The target is immunity protein Imm1 of a predicted polymorphic toxin system, from Pseudonocardiaceae.

Target sequence (possibly one domain): MVALEAWFDRDATEPTIVDTPAGLDGVLDTVAGWPGPNTVQLLIAEDPGHAILDVGLDAEYGRGVLYYSGPDAPDGVTSKGAHVSDPPPIYYFTGSDTEYPADAELPLDVVRRAAHEYMTSGGARPTGIEWQSR

Starting minibinder: NMKKEELLKEFKEWIKIAKDLYEKAEKEDGKYVYFTGRETENLQDIYNKLKNGDYTDEQLDEFQKDLKFHIFMLERFQ

Computed backbone of the complex, before any changes:
């Protein structure tokens, strides 16, 4: 398990440091409570260049998305699920709107579990889901 | 609008910084390529929205706030 930097608060001058599973859930709950689909970007606090996990949360519909880039996916990969969105889903990250593939969305509990796996593994790509190239 | 033009200029400068960091990381150890590549994409998206739209001064303040956030993310990697 490693400490994370969580970037999500556009008014912050520093990341939120997450060093417990409860702290991670606190950040995810905060962002999930915002209107519309929003993103938490997770970096490894002691090695922020190691990997990136973007966690998209759309609590109104019980869905989310994931983007991972790291050693085994240097060009980035997105989640792939069974739900097909028309139009393709868009998740907000502090001014940026990311359009994900139409089938990128997963159940919210699956997305949250993947974020916890990222923390416990030390920044490895979450394994309990399907991924697709961008 | 002078405020919009100044913001566009600032976004361009930080996009260049992000791209230079990506290239440096790619050449040296590859460590920051994942983050800097993603941030370049984010900044470019915001820049394109700013460039292609008409905004009130209040909306431009929101763009400036977004830029400040992304600067905080990037500046420690310089």
């Amino acid at each position: 398990m490693v400490a994370l930097e969580a970037w999500f608060d556009r008014d912050a001058t520093e990341p939120t440091i997450v060093d417990t599973p409860a702290g991670l859930d606190g950040v995810l709950d905060t962002v999930a409570g915002w209107p519309g689909p929003n993103t938490v970007q997770l970096l490894i606090a002691e090695d922020p260049g190691h990997a990136i996990l973007d966690v998209g949360l759309d609590a109104e519909y019980g869905r989310g998305v994931l983007y991972y880039s790291g050693p085994d996916a240097p060009d980035g990969v997105t989640s792939k699920g069974a739900h097909v969105s028309d139009p393709p889903p868009i998740y907000y990250f502090t001014g940026s709107d990311t359009e994900y593939p139409a089938d990128a969305e997963l159940p919210l509990d699956v997305v949250r579990r993947a974020a916890h796996e990222y923390m416990t593994s030390g920044g490895a790509r979450p394994t309990g889901i399907e991924w697709q190239s961008r | 609008n002078m405020k919009k033009e100044e913001l566009l200029k600032e976004f361009k400068e930080w996009i260049k910084i992000a791209k230079d960091l990506y290239e440096k990381a790619e050449k040296e150890d590859g460590k920051y390529v994942y983050f800097t590549g993603r941030e370049t994409e984010n900044l470019q998206d915001i820049y394109n929205k700013l460039k292609n739209g008409d905004y009130t001064d209040e909306q431009l303040d929101e763009f400036q706030k977004d830029l400040k956030f992304h600067i905080f993310m990037l500046e420690r990697f310089q």

Every structure and binding outcome here is a computed prediction, not a measurement.

## Step 1

The predicted binding call for p.Tyr32Leu/p.Tyr34Leu/p.Arg38Tyr/p.Asn42Pro is a loss. In the binder's loop, Leu32 still touches target Gly49. On helix 2, Leu34 keeps only Pro74 of the target patch that tyrosine covered, Tyr38 trades a salt bridge to target Asp54 for a hydrogen bond, and Pro42 loses the hydrogen bond to target Ser96. Proline may also strain the helix. The starting design remains the baseline.

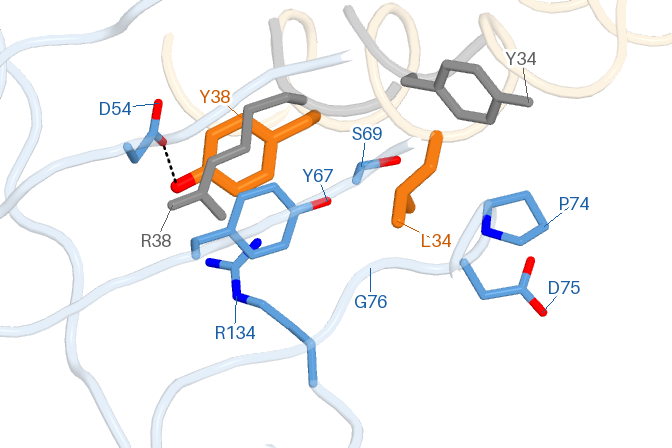
Binder changes p.Arg38Tyr/p.Tyr34Leu near target Asp54, Tyr67 and Pro74, with old side chains gray, new ones orange and target residues blue. Only one of the repeated predictions is pictured each time, with dashes for its possible hydrogen bonds; the text counts only contacts that most of the models share.

## Step 2

Introduced into the baseline, p.Glu41Met/p.Lys65Met/p.Phe69Ala/p.Arg76Val produces a large loss in predicted binding. No reliable bound arrangement emerges, so only the old contacts can be read. Binder Glu41 (helix 2), Lys65 and Arg76 (helix 3) form salt bridges with target Arg134, Asp11 and Glu5, respectively, while Phe69 covers target Trp7 and Phe93. Removing three charges and a ring together plausibly leaves too little anchorage.

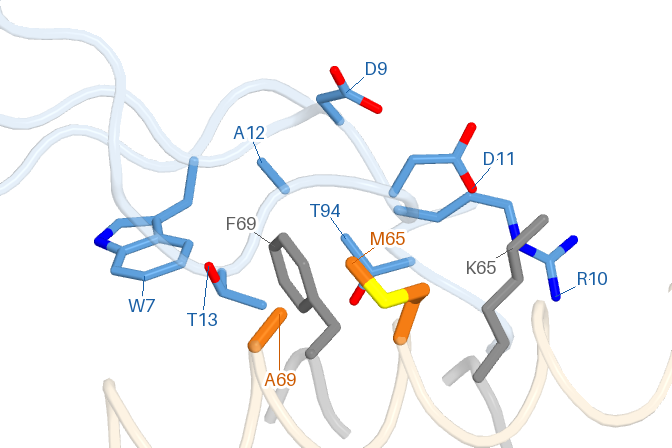
Binder changes p.Phe69Ala/p.Lys65Met near target Trp7, Arg10 and Asp11.

## Step 3

The computed effect of p.Glu39Asn on binding, judged against the baseline, is neutral. On binder helix 2, glutamate only grazes target Gln41 and Phe93, and asparagine makes no lasting contact, so there is probably little to lose. The baseline stays.

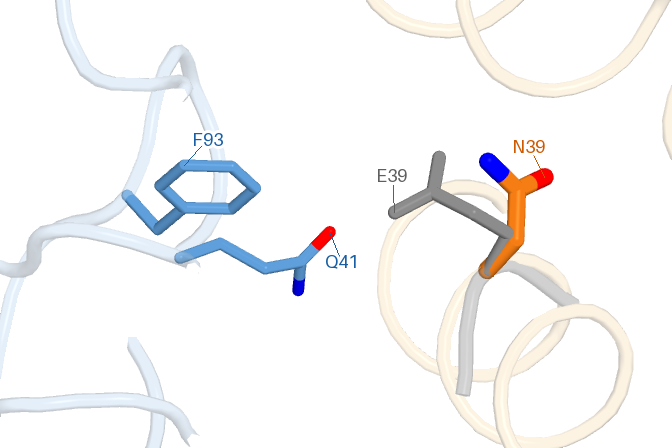
Binder change p.Glu39Asn near target Gln41 and Phe93.

## Step 4

The modelled interaction between the target and the p.Lys65Leu variant is essentially unaffected. On binder helix 3, lysine pairs with target Asp11 but sits near the positive Arg10. Leucine rests against Arg10 without either charge interaction, and the two removals may cancel. Lysine stays.

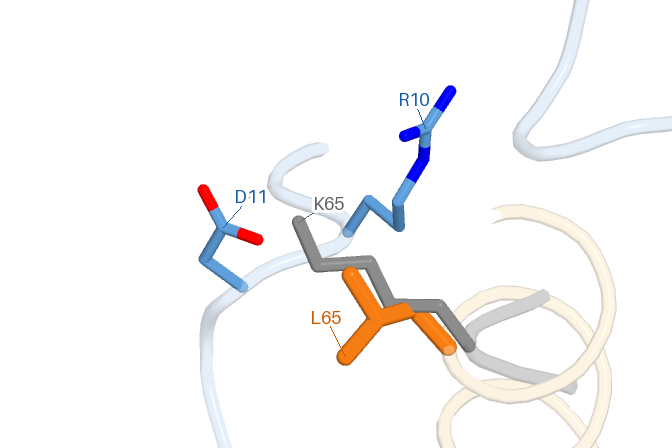
Binder change p.Lys65Leu near target Arg10 and Asp11.

## Step 5

The expected effect of p.Asp45Glu on binding is neutral. On binder helix 2, aspartate hydrogen-bonds to target Ser96 and the Asp97 backbone. The longer glutamate leans on both residues instead and still puts a negative charge beside Asp97. The exchange appears even and is not kept.

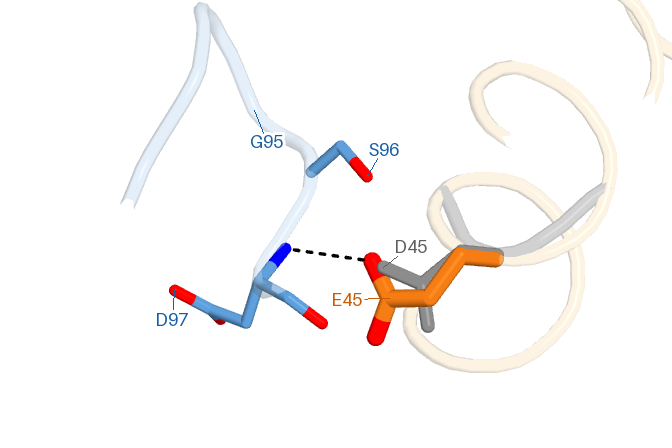
Binder change p.Asp45Glu near target Ser96 and Asp97.

## Step 6

For p.Glu41Gln, the predicted binding call is a loss. Glutamine is about the size of glutamate but uncharged, and this position on binder helix 2 goes from a salt bridge with target Arg134 to no stable contact. Binder Lys31 also leaves target Gly49. The negative charge seems to matter, and Glu41 stays.

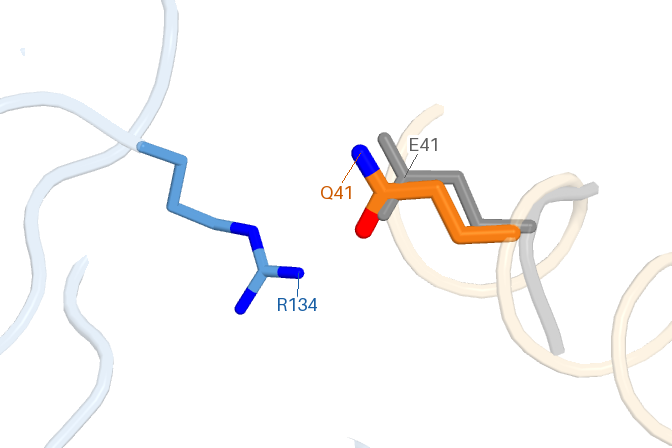
Binder change p.Glu41Gln near target Arg134.

## Step 7

Introduced into the baseline, p.Tyr32Met produces a gain in predicted binding. Both the aromatic ring and the flexible methionine lie against target Gly49 from the binder's loop, so the contacts do not explain the difference. This variant becomes the baseline.

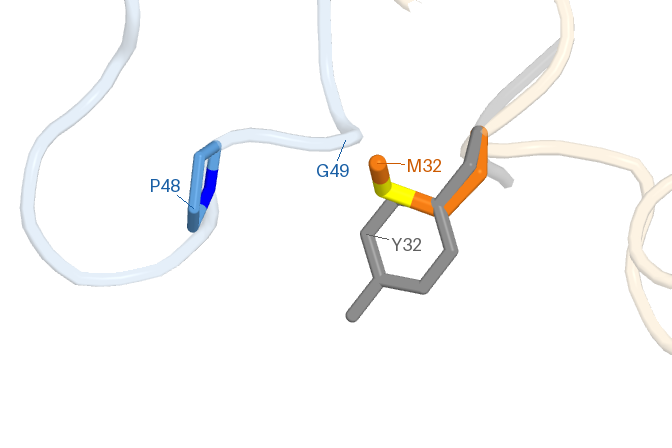
Binder change p.Tyr32Met near target Pro48 and Gly49.

## Step 8

Judged against the new baseline, the effect of p.Met73Asn is a reduction in computed binding. On binder helix 3, methionine touches target Trp7 and Phe93. Asparagine keeps Trp7 and hydrogen-bonds to target Gln41 but loses Phe93. A short polar group probably suits this aromatic surface poorly, and Met73 stays.

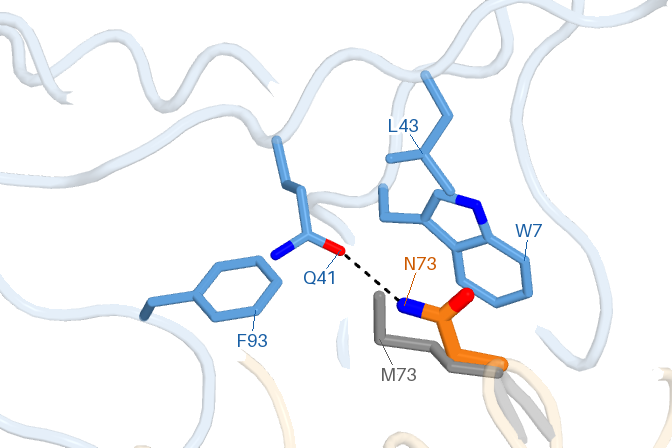
Binder change p.Met73Asn near target Trp7, Gln41 and Phe93.

## Step 9

With p.Phe35Val/p.Arg38Asn/p.Asp66Glu/p.Met73Gln, the modelled interaction suffers badly. The binder shifts on the target. On helix 2, Val35 contacts target Gly49 and Ile52 in place of Leu43, and Asn38 forms hydrogen bonds but lacks the salt bridge to target Asp54. On helix 3, Glu66 leaves target Arg10 for Ser96, and Gln73 loses target Phe93. The new polar contacts apparently cannot compensate, and the baseline holds.

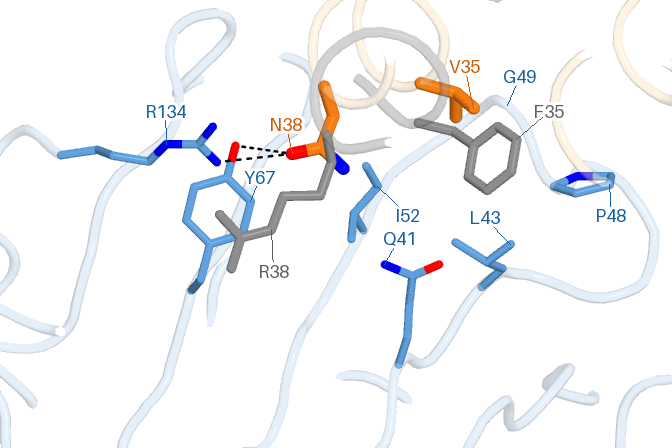
Binder changes p.Arg38Asn/p.Phe35Val near target Leu43, Ile52 and Tyr67.

## Step 10

The predicted effect of p.Tyr34Trp/p.Asn42Gln/p.Asp66Val/p.Phe69Trp on binding is strongly detrimental. On binder helix 2, Trp34 keeps most of tyrosine's contacts and hydrogen-bonds to the target Gly49 backbone, but Gln42 loses the bond to target Ser96. On helix 3, Val66 cannot form the salt bridge to target Arg10, and Trp69 also loses that residue. Releasing Arg10 may contribute, though no change is isolated.

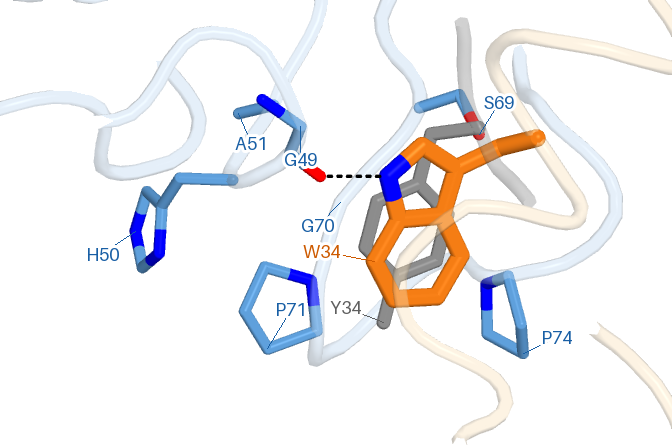
Binder change p.Tyr34Trp near target Gly49, Ser69 and Pro71.

## Step 11

The computed binding call for p.Tyr34Arg is no appreciable change. On binder helix 2, tyrosine lies across target His50, Ser69, Gly70, Pro71 and Pro74. Arginine gives up the prolines, reaches target Ile52 and hydrogen-bonds to the backbone of Gly49, His50 and Gly70. Polar bonds seem to replace ring packing about equally, and the baseline keeps Tyr34.

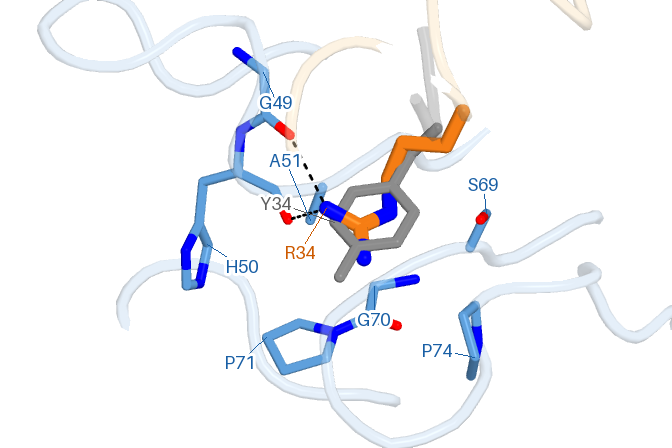
Binder change p.Tyr34Arg near target Gly49, His50 and Gly70.

## Step 12

Introduced into the baseline, p.Tyr34Arg/p.Asp45Ser/p.Met73Phe/p.Arg76Tyr produces a gain in predicted binding. On binder helix 2, Arg34 again bonds to the target backbone. Ser45 loses the hydrogen bond to target Ser96 but keeps the one to the Asp97 backbone, without a repelling charge.

On helix 3, Phe73 adds target Gln41 and Leu43 to methionine's Trp7 and Phe93 contacts. Tyr76 exchanges a salt bridge with target Glu5 for packing on Trp7 and Pro15, and binder Phe77 now reaches Trp7 and Leu43. Fuller nonpolar coverage and less repulsion are plausible causes, but only Arg34 has been tested alone, with no gain. All four changes enter the baseline.

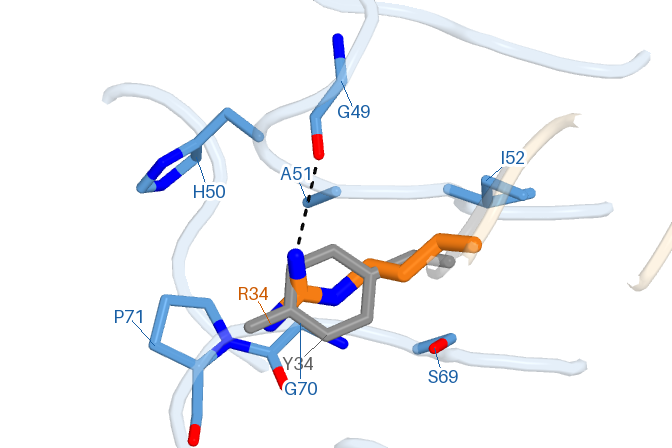
Binder change p.Tyr34Arg near target Gly49, Ile52 and Gly70.

## Step 13

The effect of p.Phe73Trp, judged against this baseline, is a large reduction in expected binding. The bigger ring on binder helix 3 keeps target Trp7, Gln41 and Phe93 but loses Leu43, while binder Phe69 and His70 both come off Phe93. Despite new hydrogen bonds elsewhere, tryptophan appears too bulky to let its neighbours settle. Phe73 stays.

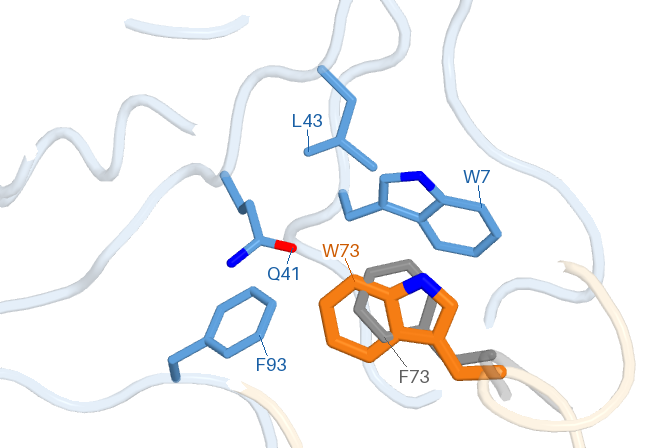
Binder change p.Phe73Trp near target Trp7, Leu43 and Phe93.

## Step 14

For the p.Arg34Glu/p.Arg38Gln/p.Ile46Phe/p.Asp66Asn variant, the predicted interaction suffers. On binder helix 2, Glu34 abandons the backbone bonds and pairs with target Arg134, while Phe46 touches target Gly95 and Ser96 as isoleucine does. Binder Gln38 and Asn66 (helix 3) reduce the salt bridges with target Asp54 and Arg10 to hydrogen bonds, and Ser45 loses its contacts. The new charge pair seems insufficient compensation, and the baseline stands.

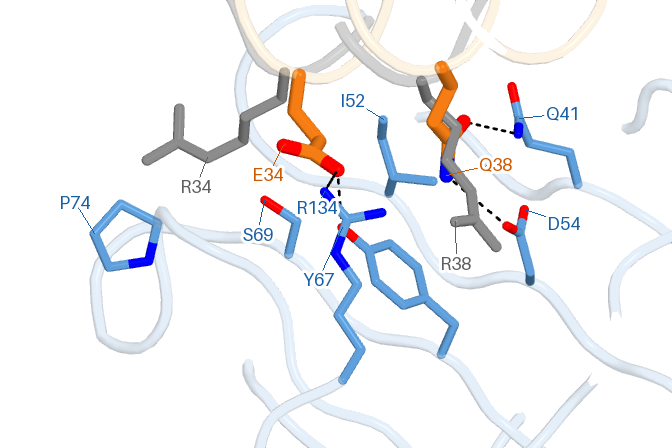
Binder changes p.Arg34Glu/p.Arg38Gln near target Asp54, Tyr67 and Arg134.

## Step 15

The effect of p.Arg34Gln/p.Asn42Thr/p.Ile46Thr/p.Tyr76Ser on modelled binding is severely detrimental. The binder finds no dependable placement, so new contacts are unknown. The changes remove helix 2 side chains that hold the target's Gly49, Gly70, Gly95 and Ser96, along with the helix 3 ring on target Trp7 and Pro15. Weakening several patches at once may explain the result.

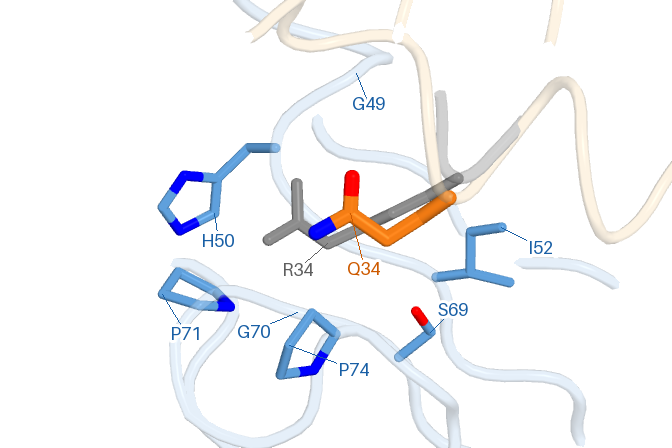
Binder change p.Arg34Gln near target Gly49, Ile52 and Gly70.

## Step 16

The predicted binding call for p.Glu41Lys/p.Glu62Arg/p.Phe73Lys/p.Phe77Leu is a large loss. Binder Lys41 (helix 2) and Arg62 (helix 3) reverse the charges that pair with target Arg134 and Arg10, and both salt bridges disappear. Further along helix 3, Lys73 loses target Leu43 and Phe93, and Leu77 also loses Leu43. Mismatched charge and thinner nonpolar packing probably both count.

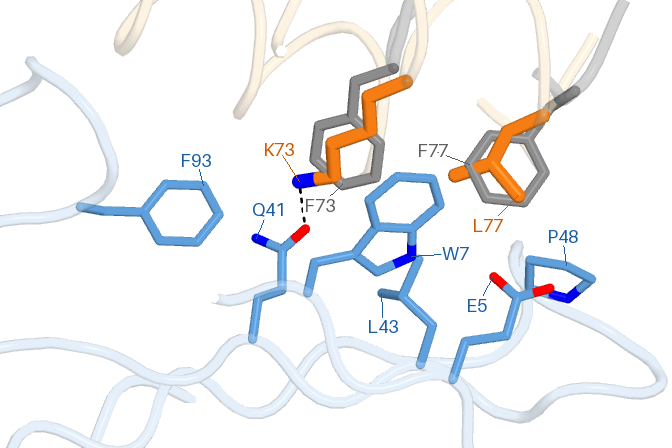
Binder changes p.Phe73Lys/p.Phe77Leu near target Trp7, Leu43 and Phe93.

## Step 17

Introduced into the baseline, p.Glu39Ala/p.Ile46Met/p.His70Tyr/p.Tyr76Arg produces a steep loss in computed binding. On binder helix 2, Ala39 gives up only a marginal contact, and Met46 keeps target Gly95 and Ser96. On helix 3, Tyr70 loses histidine's hydrogen bonds to target Thr94, and Arg76 regains target Glu5 at the expense of Trp7 and Pro15. The helix 3 changes are likelier causes, though neither is isolated.

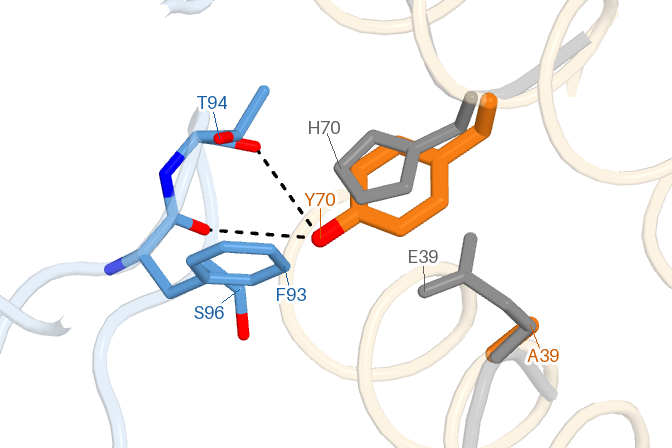
Binder changes p.His70Tyr/p.Glu39Ala near target Phe93 and Thr94.

## Step 18

Judged against the baseline, the effect of p.Glu41Asp on predicted binding is neutral. The shorter acid on binder helix 2 keeps the salt bridge to target Arg134. Together with the loss for glutamine, this suggests that charge matters more than length here. Glu41 stays.

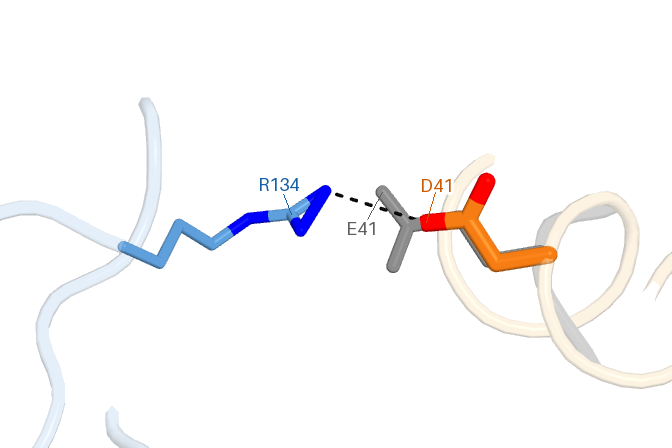
Binder change p.Glu41Asp near target Arg134.

## Step 19

With p.Phe35Leu/p.Arg38Glu/p.Phe72Gln/p.Phe77Met, the modelled interaction suffers heavily. On binder helix 2, Leu35 meets target Leu43 and Ile52 more closely than phenylalanine does, but Glu38 turns the salt bridge with target Asp54 into a like-charge encounter. On helix 3, Gln72 loses target Trp7, and Met77 holds none of phenylalanine's contacts. Repulsion and the two missing helix 3 rings are plausible causes, and the baseline holds.

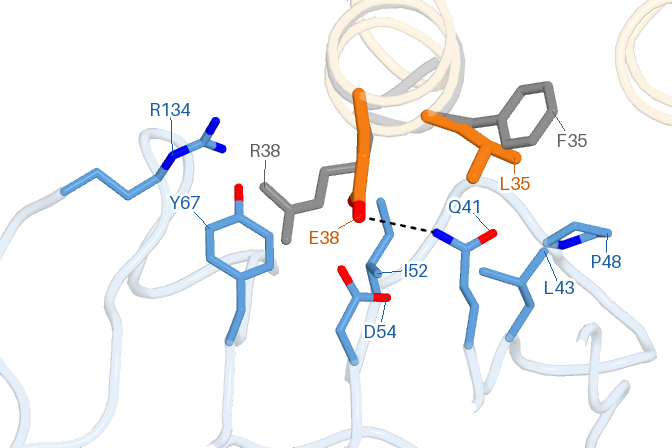
Binder changes p.Arg38Glu/p.Phe35Leu near target Leu43, Ile52 and Asp54.

## The final design and what the target wants

The best design is the baseline from step 12, carrying p.Tyr32Met/p.Tyr34Arg/p.Asp45Ser/p.Met73Phe/p.Arg76Tyr. It is predicted to bind far better than the start, with a confidently modelled interface.

Final sequence: NMKKEELLKEFKEWIKIAKDLYEKAEKEDGKMVRFTGRETENLQSIYNKLKNGDYTDEQLDEFQKDLKFHIFFLEYFQ

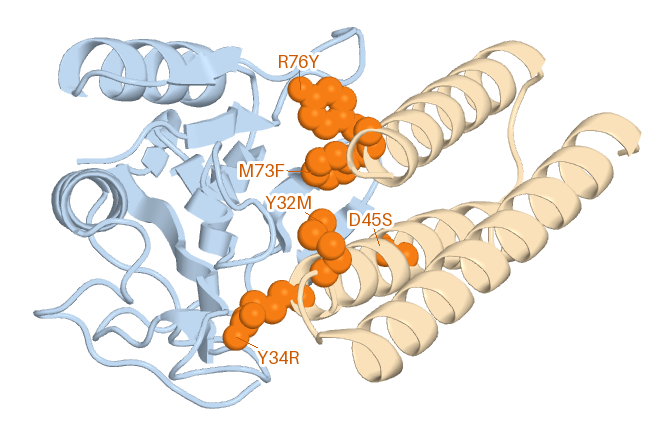
The final complex, with the target pale blue, the binder pale orange and side chains that differ from the start as orange spheres.

The predictions favor an aromatic face on binder helix 3, where Phe69, Phe72, Phe73, Tyr76 and Phe77 gather around target Trp7, some reaching Leu43 and Phe93. Size matters at binder position 73: phenylalanine fits, while tryptophan and the small polar asparagine each lower predicted binding.

Around this core, they favor matched charges: an acid at binder position 41 for target Arg134, Arg38 for target Asp54, and Glu62 and Asp66 for target Arg10. Binder Asn42, Ser45, Ile46, Lys49 and His70 hold the target loop and strand from Thr94 to Asp97 through hydrogen bonds, packing and a salt bridge. Binder position 34 accepts tyrosine or arginine, positions 39 and 65 tolerate the single changes tried, and methionine is preferred to tyrosine at 32 for no evident reason.

The predictions disfavor neutralizing or reversing those matched charges, stripping rings from helix 3 and crowding target Phe93. The evidence is firmest at binder positions 41 and 73, since most other preferences are inferred from changes made together.